The target is the copper chaperone PCu(A)C from Alphaproteobacteria, a protein that carries copper, and the binder is a 91-residue minibinder. The structures and binding effects described here are all computed predictions; none has been measured.

Target sequence: MLRLPRFILLLAFGSLSLAACSQDEAPSQSPAKIEISEAWARETPQGAPNAALYLTIANEGDIDDRLLSVATDLAAHAGIHSTSEEDGMMRMRSVEALRIPARETISLAPGALHIMLMGLEKPLVKGDEISINLIFEESGEQMIRIPVLGMGERP
Starting binder sequence: QPQEEDFDALLQQMLREFQQFSEQKEAEEARDARWFLQMLEFFREKGVNTKEELEEFLEKYIKDLFDWAEDYFAYIFFLFLKEFLERLEQQ

The two are predicted to dock like this:
Amino acid sequence: MLRLPRFILLLAFGSLSLAACSQDEAPSQSPAKIEISEAWARETPQGAPNAALYLTIANEGDIDDRLLSVATDLAAHAGIHSTSEEDGMMRMRSVEALRIPARETISLAPGALHIMLMGLEKPLVKGDEISINLIFEESGEQMIRIPVLGMGERP
Amino acid sequence: QPQEEDFDALLQQMLREFQQFSEQKEAEEARDARWFLQMLEFFREKGVNTKEELEEFLEKYIKDLFDWAEDYFAYIFFLFLKEFLERLEQQ
Repeated sequence: MLRLPRFILLLAFGSLSLAACSQDEAPSQSPAKIEISEAWARETPQGAPNAALYLTIANEGDIDDRLLSVATDLAAHAGIHSTSEEDGMMRMRSVEALRIPARETISLAPGALHIMLMGLEKPLVKGDEISINLIFEESGEQMIRIPVLGMGERP
Repeated sequence: QPQEEDFDALLQQMLREFQQFSEQKEAEEARDARWFLQMLEFFREKGVNTKEELEEFLEKYIKDLFDWAEDYFAYIFFLFLKEFLERLEQQ
């Protein structure tokens, strides 16, 4: 009679439900999910050739992304740049693609990473709102609206 | 105030010198000088009317200014600013 409990190792069938396991059904990774926040630009004087745009990029997904390019009608070109201090001098460098690691946040700020508009058609005017398109490698294109702040304003 | 009058007087003198400069110089040098004087006029419109106000303004916004300019324009801007401040002190 106690030999039947070994065929009730069909309780290993309960381990099949453990093996069928909702654990194995859990998604392994979510796609890149880019959230843009704290976007702003500084007003420019008349005749300024360039403008800088600032924003915060959060990747809320499990896959890395990259900001490849910026599209706009406001200037001849737009790109990603980095400013740093080297040997007491400010230096600016082009960034071909900005990596946005999975689950991380990248901040663009004055004197650091920024988007640069080059060959500006008109000055950026305090109180205006401008639009740009961000082209990400994984998550695709995202259009954003950016308020233009005055020289005395904090974002 | 005398300091604001000195600032304005020097700005007007440099605008006149700018016109002469642009007639005698290569287009790039003339453009850079014009850009500098336009920047000073922009600061004046924002309430920067004395040397001390200009120094305080620059301390606060120097990073914004460098993000606008490429390294060459930043270099030229500080050369002209240095001359402007030196002339202002001699008045």

The site poses a mixed chemical problem. Its strands present small and greasy side chains (A51, A52, M90, M92, M116) beside the polar or ionizable N50, Y54 and H114. Around them run loops rich in glycine and proline, P45 to P49, P110 to G111 and G150 to G152, which offer backbone more than side chains to grip. Charge sits close by at R42 and E43. A binder must cover the greasy surface while satisfying the polar groups around it. The starting design has no reliable predicted placement here, so its contacts cannot be described. Each round tests one or more swaps on the incumbent, the best design so far.

### Round 1: E70->P and Y75->E

These swaps replace a loop glutamate with proline and a helix 4 tyrosine with glutamate. The design ranks far higher than the start and becomes the incumbent. The model now places the binder with confidence, and P70 rests against target M92, while E75 has no lasting target contact. An uncharged proline probably suits a methionine better than glutamate would, but the two swaps are not separated.

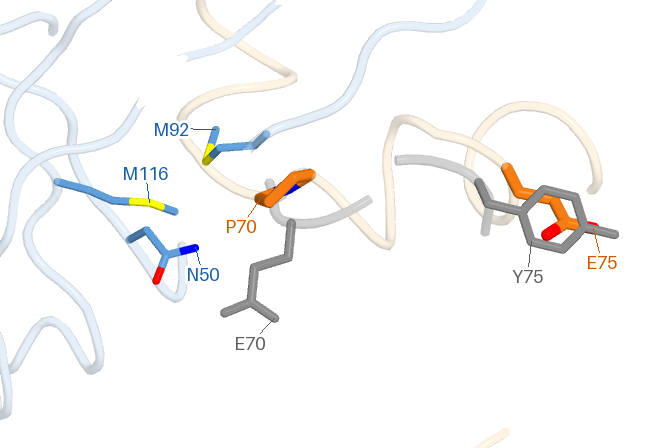
Close-up of E70->P and Y75->E near target N50, M92 and M116, with old side chains gray, new ones orange and target residues blue. In every panel, a dashed line is a polar contact in that particular model; the text counts only contacts that most of the models share.

### Round 2: W35->R and Y61->F

A helix 2 tryptophan becomes arginine, and a helix 3 tyrosine loses its hydroxyl. The modelled interaction gets far weaker, and the incumbent stays. W35 had covered target P45, G47, A48 and P49; Y61 had touched M151 and hydrogen-bonded to its backbone. With both changed, the predicted placement is lost. A charged arginine is likely a poor substitute for an aromatic ring on this greasy loop.

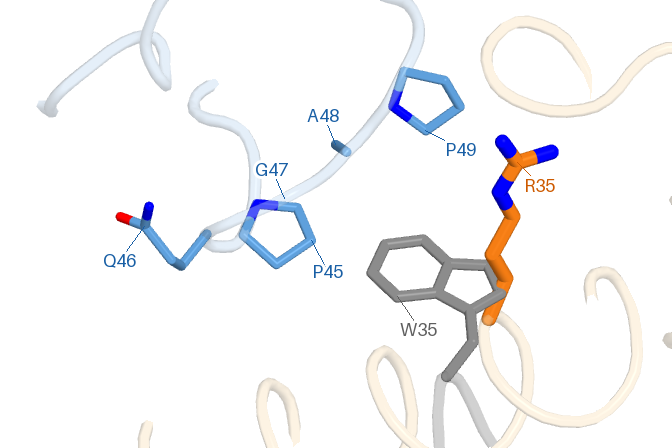
Close-up of W35->R beside target P45, Q46, G47, A48 and P49.

### Round 3: F66->Y and P70->K

Helix 3 gains a hydroxyl at 66, and the loop proline becomes lysine. The result is a large predicted loss, so neither swap is kept. In the incumbent, F66 lies against target T83, M90, R91 and M92, and P70 also meets M92. The variant has no dependable pose. Adding polarity and charge beside methionines may be the cause, though the pair cannot be untangled.

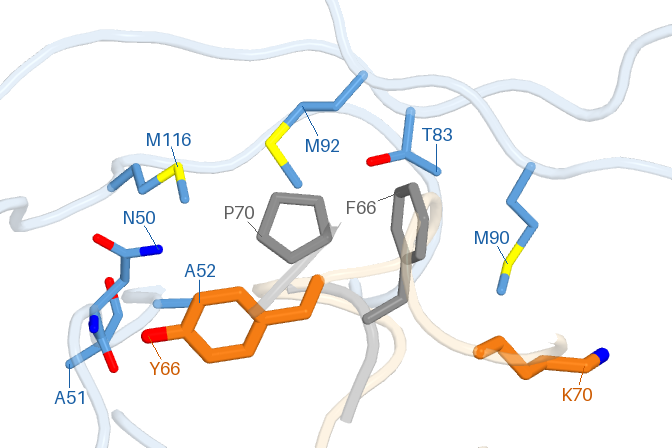
F66->Y and P70->K, with the variant laid onto the earlier pose, near target N50, A51, A52, T83, M90, M92 and M116.

### Round 4: M39->G, F42->V, F66->M and A69->S

Three greasy side chains shrink or change shape, and a loop alanine turns polar. The variant is far inferior by the score and is dropped. M39 had met target P45, F42 had covered E43, P45 and M151, and F66 had spanned the strand residues; A69 only came near N50. All of this goes when the placement fails. Lost greasy bulk is a plausible reason, but four swaps at once hide the main culprit.

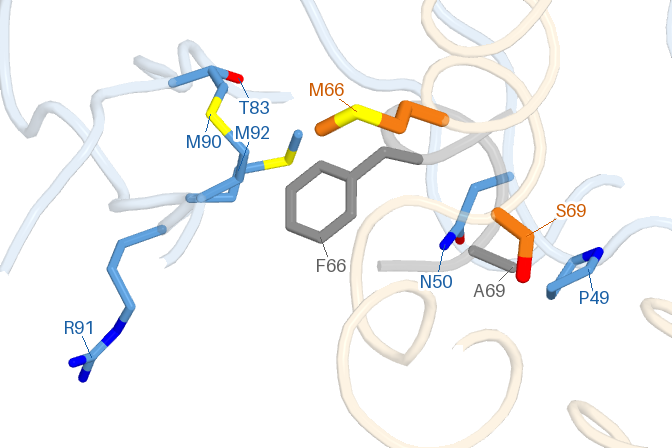
Close-up of F66->M and A69->S around target P49, N50, T83, M90, R91 and M92.

### Round 5: Y61->S and P70->D

Tyrosine gives way to small serine, and proline to aspartate. Together they are predicted to diminish binding greatly, and the incumbent holds. Y61's contact and hydrogen bond at target M151 vanish along with P70's contact at M92, because no trustworthy pose remains. Serine keeps a hydroxyl but has no ring, so it probably cannot cover M151 as tyrosine does.

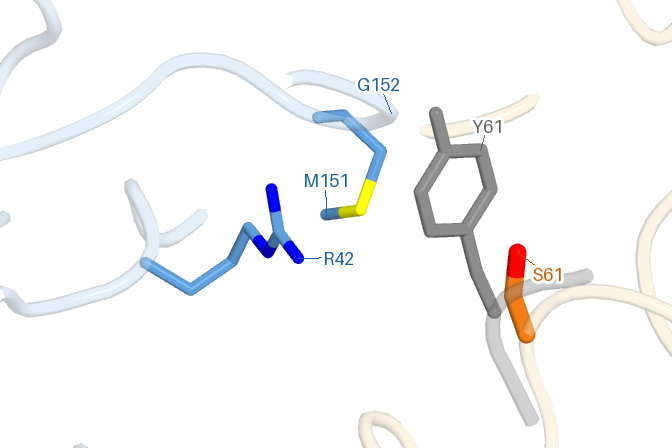
Close-up of Y61->S near target R42, M151 and G152.

### Round 6: A33->S and Y61->N

A helix 2 alanine becomes serine, and Y61 becomes asparagine. The variant ranks far lower and is not carried forward. A33 had no lasting target contact, so the contacts point toward position 61, without proving it. Asparagine is polar but lacks the aromatic surface that lay on target M151, and the model again fails to settle on a placement.

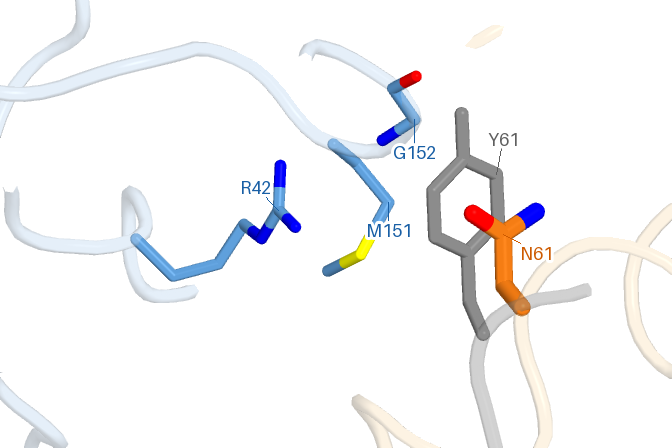
Close-up of Y61->N near target R42, M151 and G152.

### Round 7: F42->L and F66->D

One phenylalanine becomes leucine, the other aspartate. Predicted binding falls steeply, leaving the incumbent unchanged. F42 had touched target E43, P45 and M151, while F66 had covered T83, M90, R91 and M92. The pose is lost. A negative charge among methionines is probably unfavorable, but the leucine swap may contribute too.

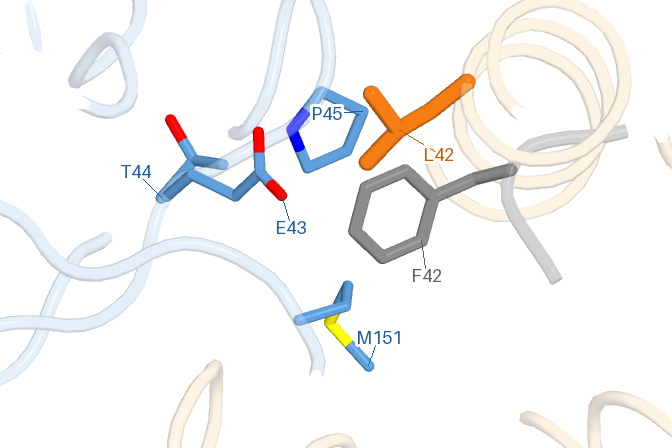
Close-up of F42->L near target E43, T44, P45 and M151.

### Round 8: W35->F and D67->N

Tryptophan shrinks to phenylalanine, and a helix 3 aspartate becomes its neutral counterpart. The modelled interaction gets stronger, and this design is the new incumbent. F35 keeps target G47 and A48 but gives up P45 and P49. N67 keeps the hydrogen bond to Y54 and trades H114 for A52. Elsewhere, Q38 reaches Q46, and Y61 moves its hydrogen bond from the backbone of M151 to that of G152, while W68 loses a backbone hydrogen bond to N50. Removing a charge next to alanine may help.

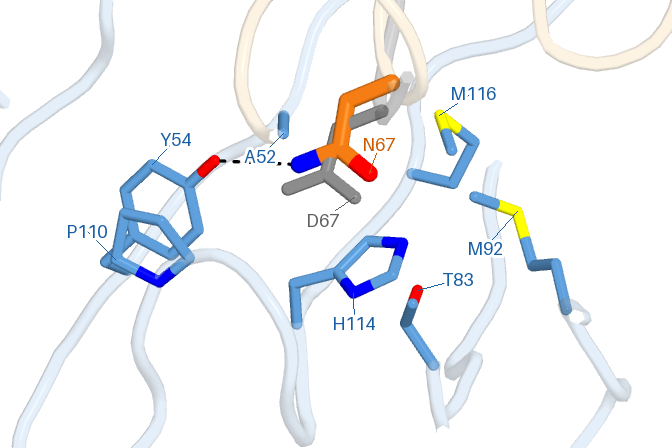
Close-up of D67->N among target A52, Y54, T83, M92, P110, H114 and M116.

### Round 9: E45->R, K46->Y, K63->D and A69->M

Four swaps arrive together: two on helix 2, one on helix 3 and one in the loop. They bring a further predicted gain, and the design becomes the incumbent. Y46 replaces lysine's salt bridge to target E43 with a hydrogen bond, and adds another to the backbone of M151. D63 hydrogen-bonds to the backbone of G111. M69 makes a backbone hydrogen bond to N50, and P70 now meets P49. R45 touches nothing steadily, and F66 keeps M90 but loses T83, R91 and M92. The added polar contacts probably outweigh that loss.

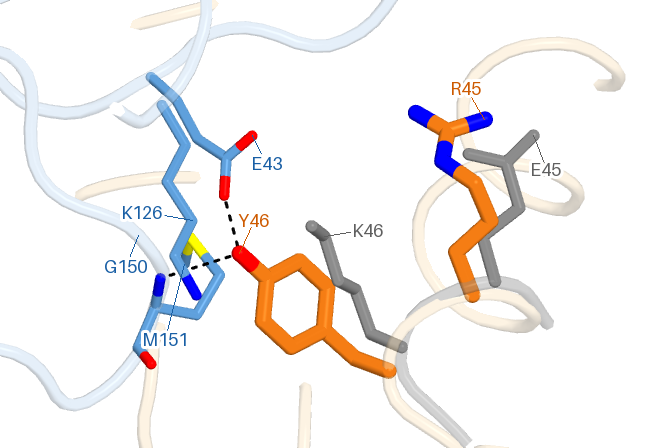
Close-up of K46->Y and E45->R near target E43, K126, G150 and M151.

### Round 10: F42->L and K82->M

Leucine is tried again at 42, alongside a helix 4 lysine-to-methionine swap. The score puts this variant far below the incumbent, which stays. F42 had covered target E43, T44, P45 and M151; L42 holds none of them steadily. Position 82 makes no lasting contact before or after. Leucine, smaller and without a ring, probably fills this spot poorly.

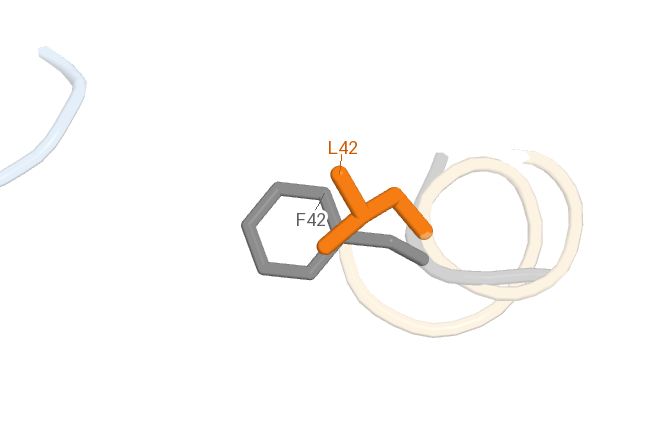
F42->L with the old binder laid onto the new pose, where no target residue lies close enough to be drawn.

### Round 11: Q38->G and L79->K

Helix 2 loses a glutamine side chain, and helix 4 gains a lysine. The outcome is a plain predicted loss, and the incumbent remains. G38 gives up target Q46, while position 79 touches nothing in either design. Hydrogen bonds from D63 to the backbone of G111 and from the backbone of M69 to N50 also disappear. Glycine has no side chain with which to replace glutamine's contact.

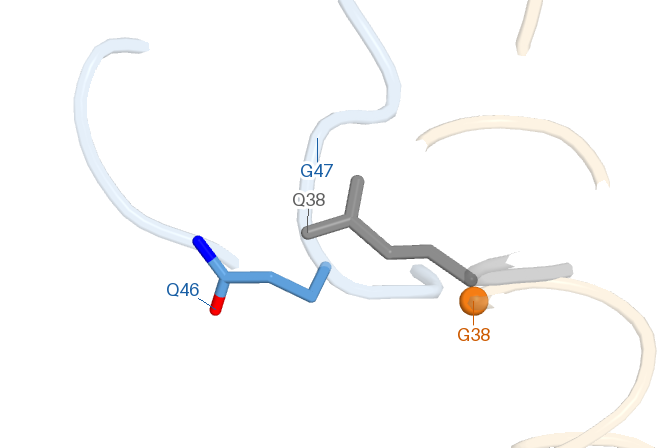
Close-up of Q38->G near target Q46 and G47.

### Round 12: Q38->G, F42->I, L58->I and N67->D

Glycine returns at 38 and aspartate at 67, with isoleucine at 42 and 58. The variant ranks far lower and is discarded. D67 gains a salt bridge with target R42 and keeps its hydrogen bond to Y54, but leaves A52 and M116. I42 keeps only P45, and position 58 has no steady contact. The new salt bridge evidently does not make up for the combined losses.

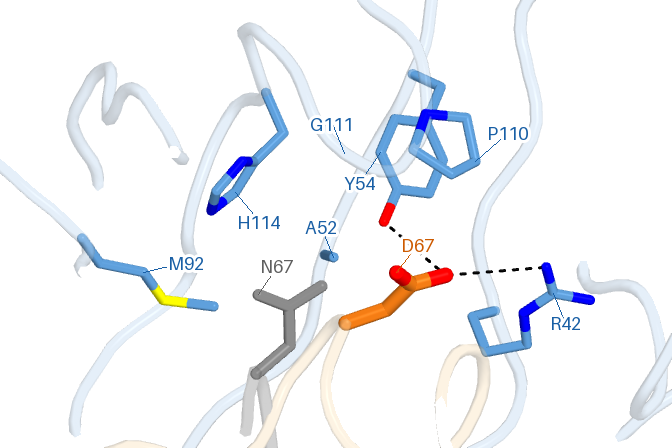
Close-up of N67->D near target R42, A52, Y54, M92, P110, G111 and H114.

### Round 13: M39->F, Y61->F, D64->S and F66->I

Two swaps bring in phenylalanine, one removes a charge and one removes a ring. Binding is predicted to be much weaker, so the incumbent stands. D64 had formed a salt bridge with target R42, Y61 had hydrogen-bonded to the backbone of G152, M39 had met P45 and F66 had met M90. No reliable pose survives. Serine cannot replace aspartate's charge opposite arginine, which may be part of the reason.

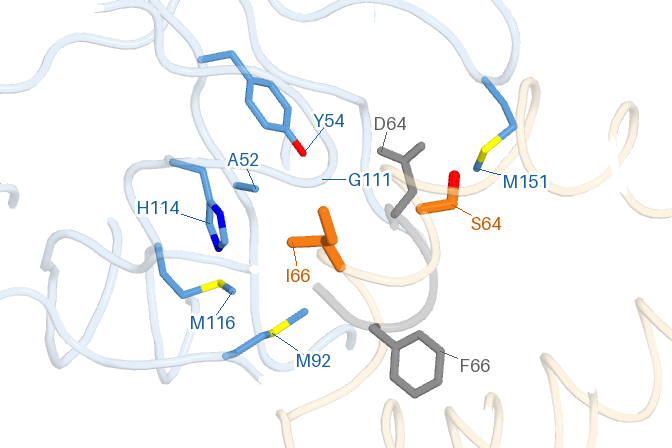
Close-up of F66->I and D64->S near target A52, Y54, M92, G111, H114, M116 and M151.

### Round 14: M39->Y and Y61->F

Tyrosine enters at 39 and leaves at 61. The pair is far inferior by the score, and the incumbent is kept. Here the contacts largely persist: Y39 still meets target P45, and F61 still lies on M151 and G152. What goes is the hydrogen bond to the backbone of G152, along with F35's contacts at A48 and P49. Phenylalanine lacks the hydroxyl, a likely part of the loss.

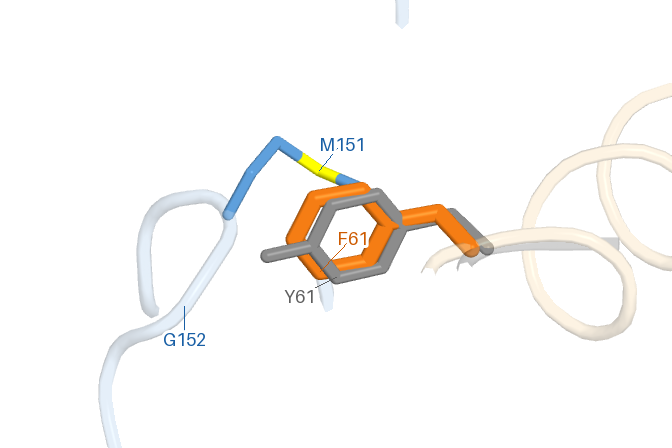
Close-up of Y61->F near target M151 and G152.

### Round 15: F42->Y and M69->F

Both positions now carry aromatic rings. The modelled interaction gets far weaker, and neither swap is retained. Y42 gains a hydrogen bond to target E43 and keeps E43, P45 and M151, losing T44. F69 no longer makes the backbone hydrogen bond to N50, and Y46 loses its own to the backbone of M151. The contacts do not show which change matters most.

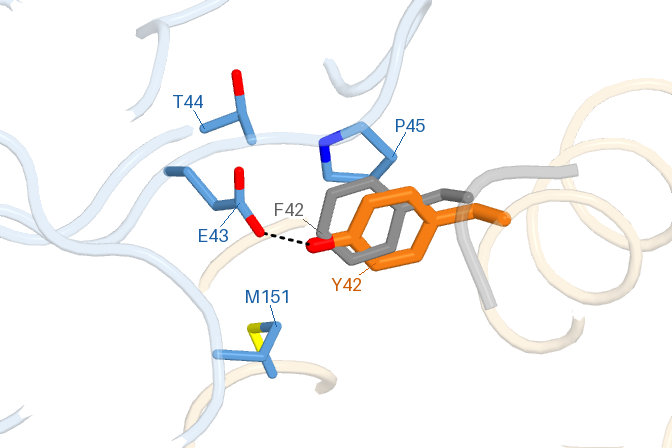
Close-up of F42->Y near target E43, T44, P45 and M151.

### Round 16: F42->L, Y46->K, F57->L and N67->D

Three aromatic residues and one neutral amide are replaced. This costs a great deal of predicted binding, and the incumbent stays. The binder shifts on the target. L42, K46 and L57 all lack steady contacts, so the coverage of E43 and M151 from these positions is gone. D67 again gains a salt bridge with R42, without rescuing the design. Loss of aromatic surface is a likely factor.

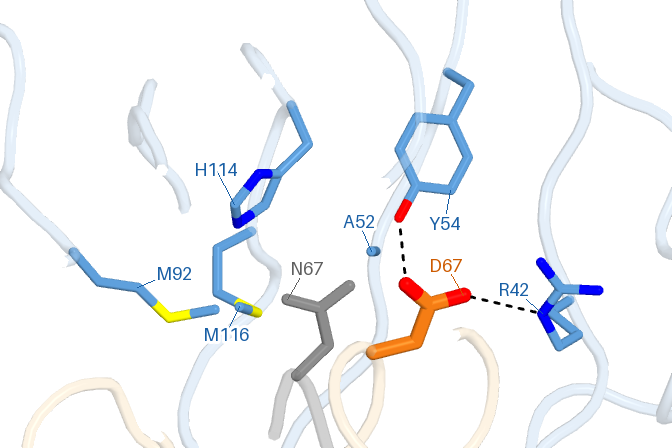
Close-up of N67->D near target R42, A52, Y54, M92, H114 and M116.

### Round 17: M39->Q, Y46->T, F57->L and M69->L

Polar side chains replace M39 and Y46, while leucine takes 57 and 69. The variant ranks far below the incumbent and is set aside. Y46 had bonded to target E43 and to the backbone of M151, F57 had covered M151, and M39 had met P45. The model finds no trustworthy placement. Threonine is probably too small to span what tyrosine reaches.

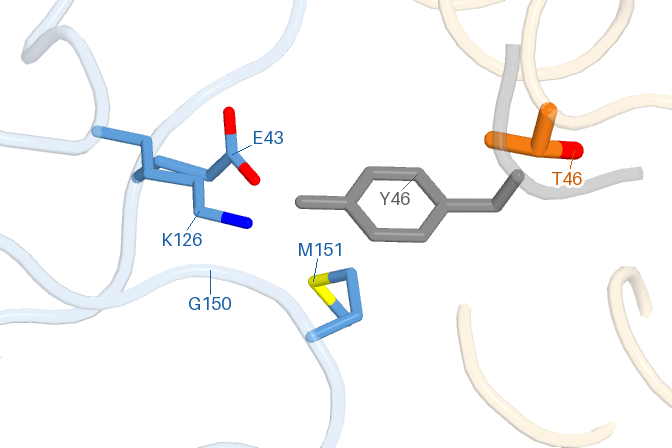
Y46->T, with the variant laid onto the earlier pose, near target E43, K126, G150 and M151.

### Round 18: F57->W and Y61->R

A larger ring goes in at 57 and a charged chain at 61. Together they are predicted to diminish binding strongly, and the incumbent is unchanged. W57 still covers target M151. R61 hydrogen-bonds to the backbone of M151 but loses G152, and Y46 loses its hydrogen bond to the backbone of M151. Arginine supplies polarity without an aromatic ring, which may explain part of the drop.

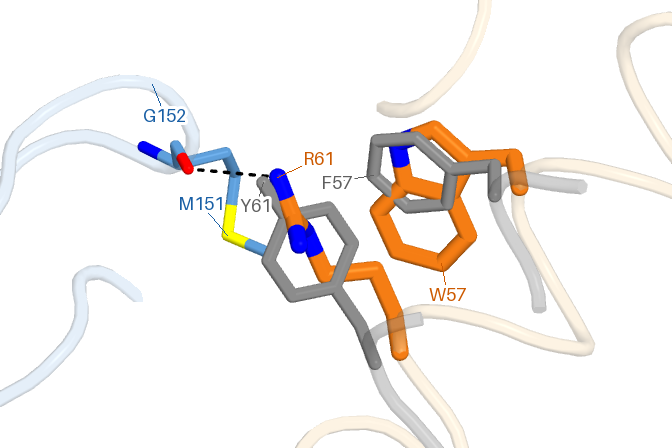
Close-up of Y61->R and F57->W near target M151 and G152.

### What this target wants from a binder

The overall best is the design from round 9, predicted to rank far above the start.

Final binder sequence: QPQEEDFDALLQQMLREFQQFSEQKEAEEARDARFFLQMLEFFRRYGVNTKEELEEFLEKYIDDLFNWMPDYFAEIFFLFLKEFLERLEQQ

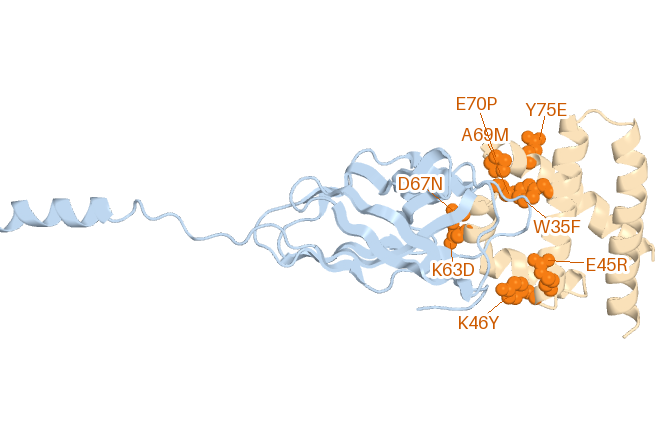
The whole final complex, with the target pale blue, the binder pale orange and side chains that differ from the start shown as orange spheres.

No round tests a swap alone, so these lessons are what the predictions favor, not isolated effects.

Greasy and aromatic side chains carry much of the interface. Binder F42 and F57 serve target M151, with F42 also covering E43 to P45; every replacement tried at either position ranks lower. F66 belongs against M90, and M39 against P45. At 35, phenylalanine is favored over tryptophan in company with D67->N, while arginine fares badly.

Polar groups need matching too. Y61 appears to need both its ring and its hydroxyl, since F, S, N and R all accompany losses. Y46 suits E43 and the backbone of M151, Q38 suits Q46, and D63 suits the backbone of G111. D64 pairs with R42. At 67, neutral asparagine is favored near A52 and Y54, even though aspartate can reach R42.

In the loop, P70 outranks charged replacements, and M69 contributes through its backbone. The predictions advise against placing charge beside the methionines, trimming the aromatic residues, or counting on one new salt bridge to repay lost coverage.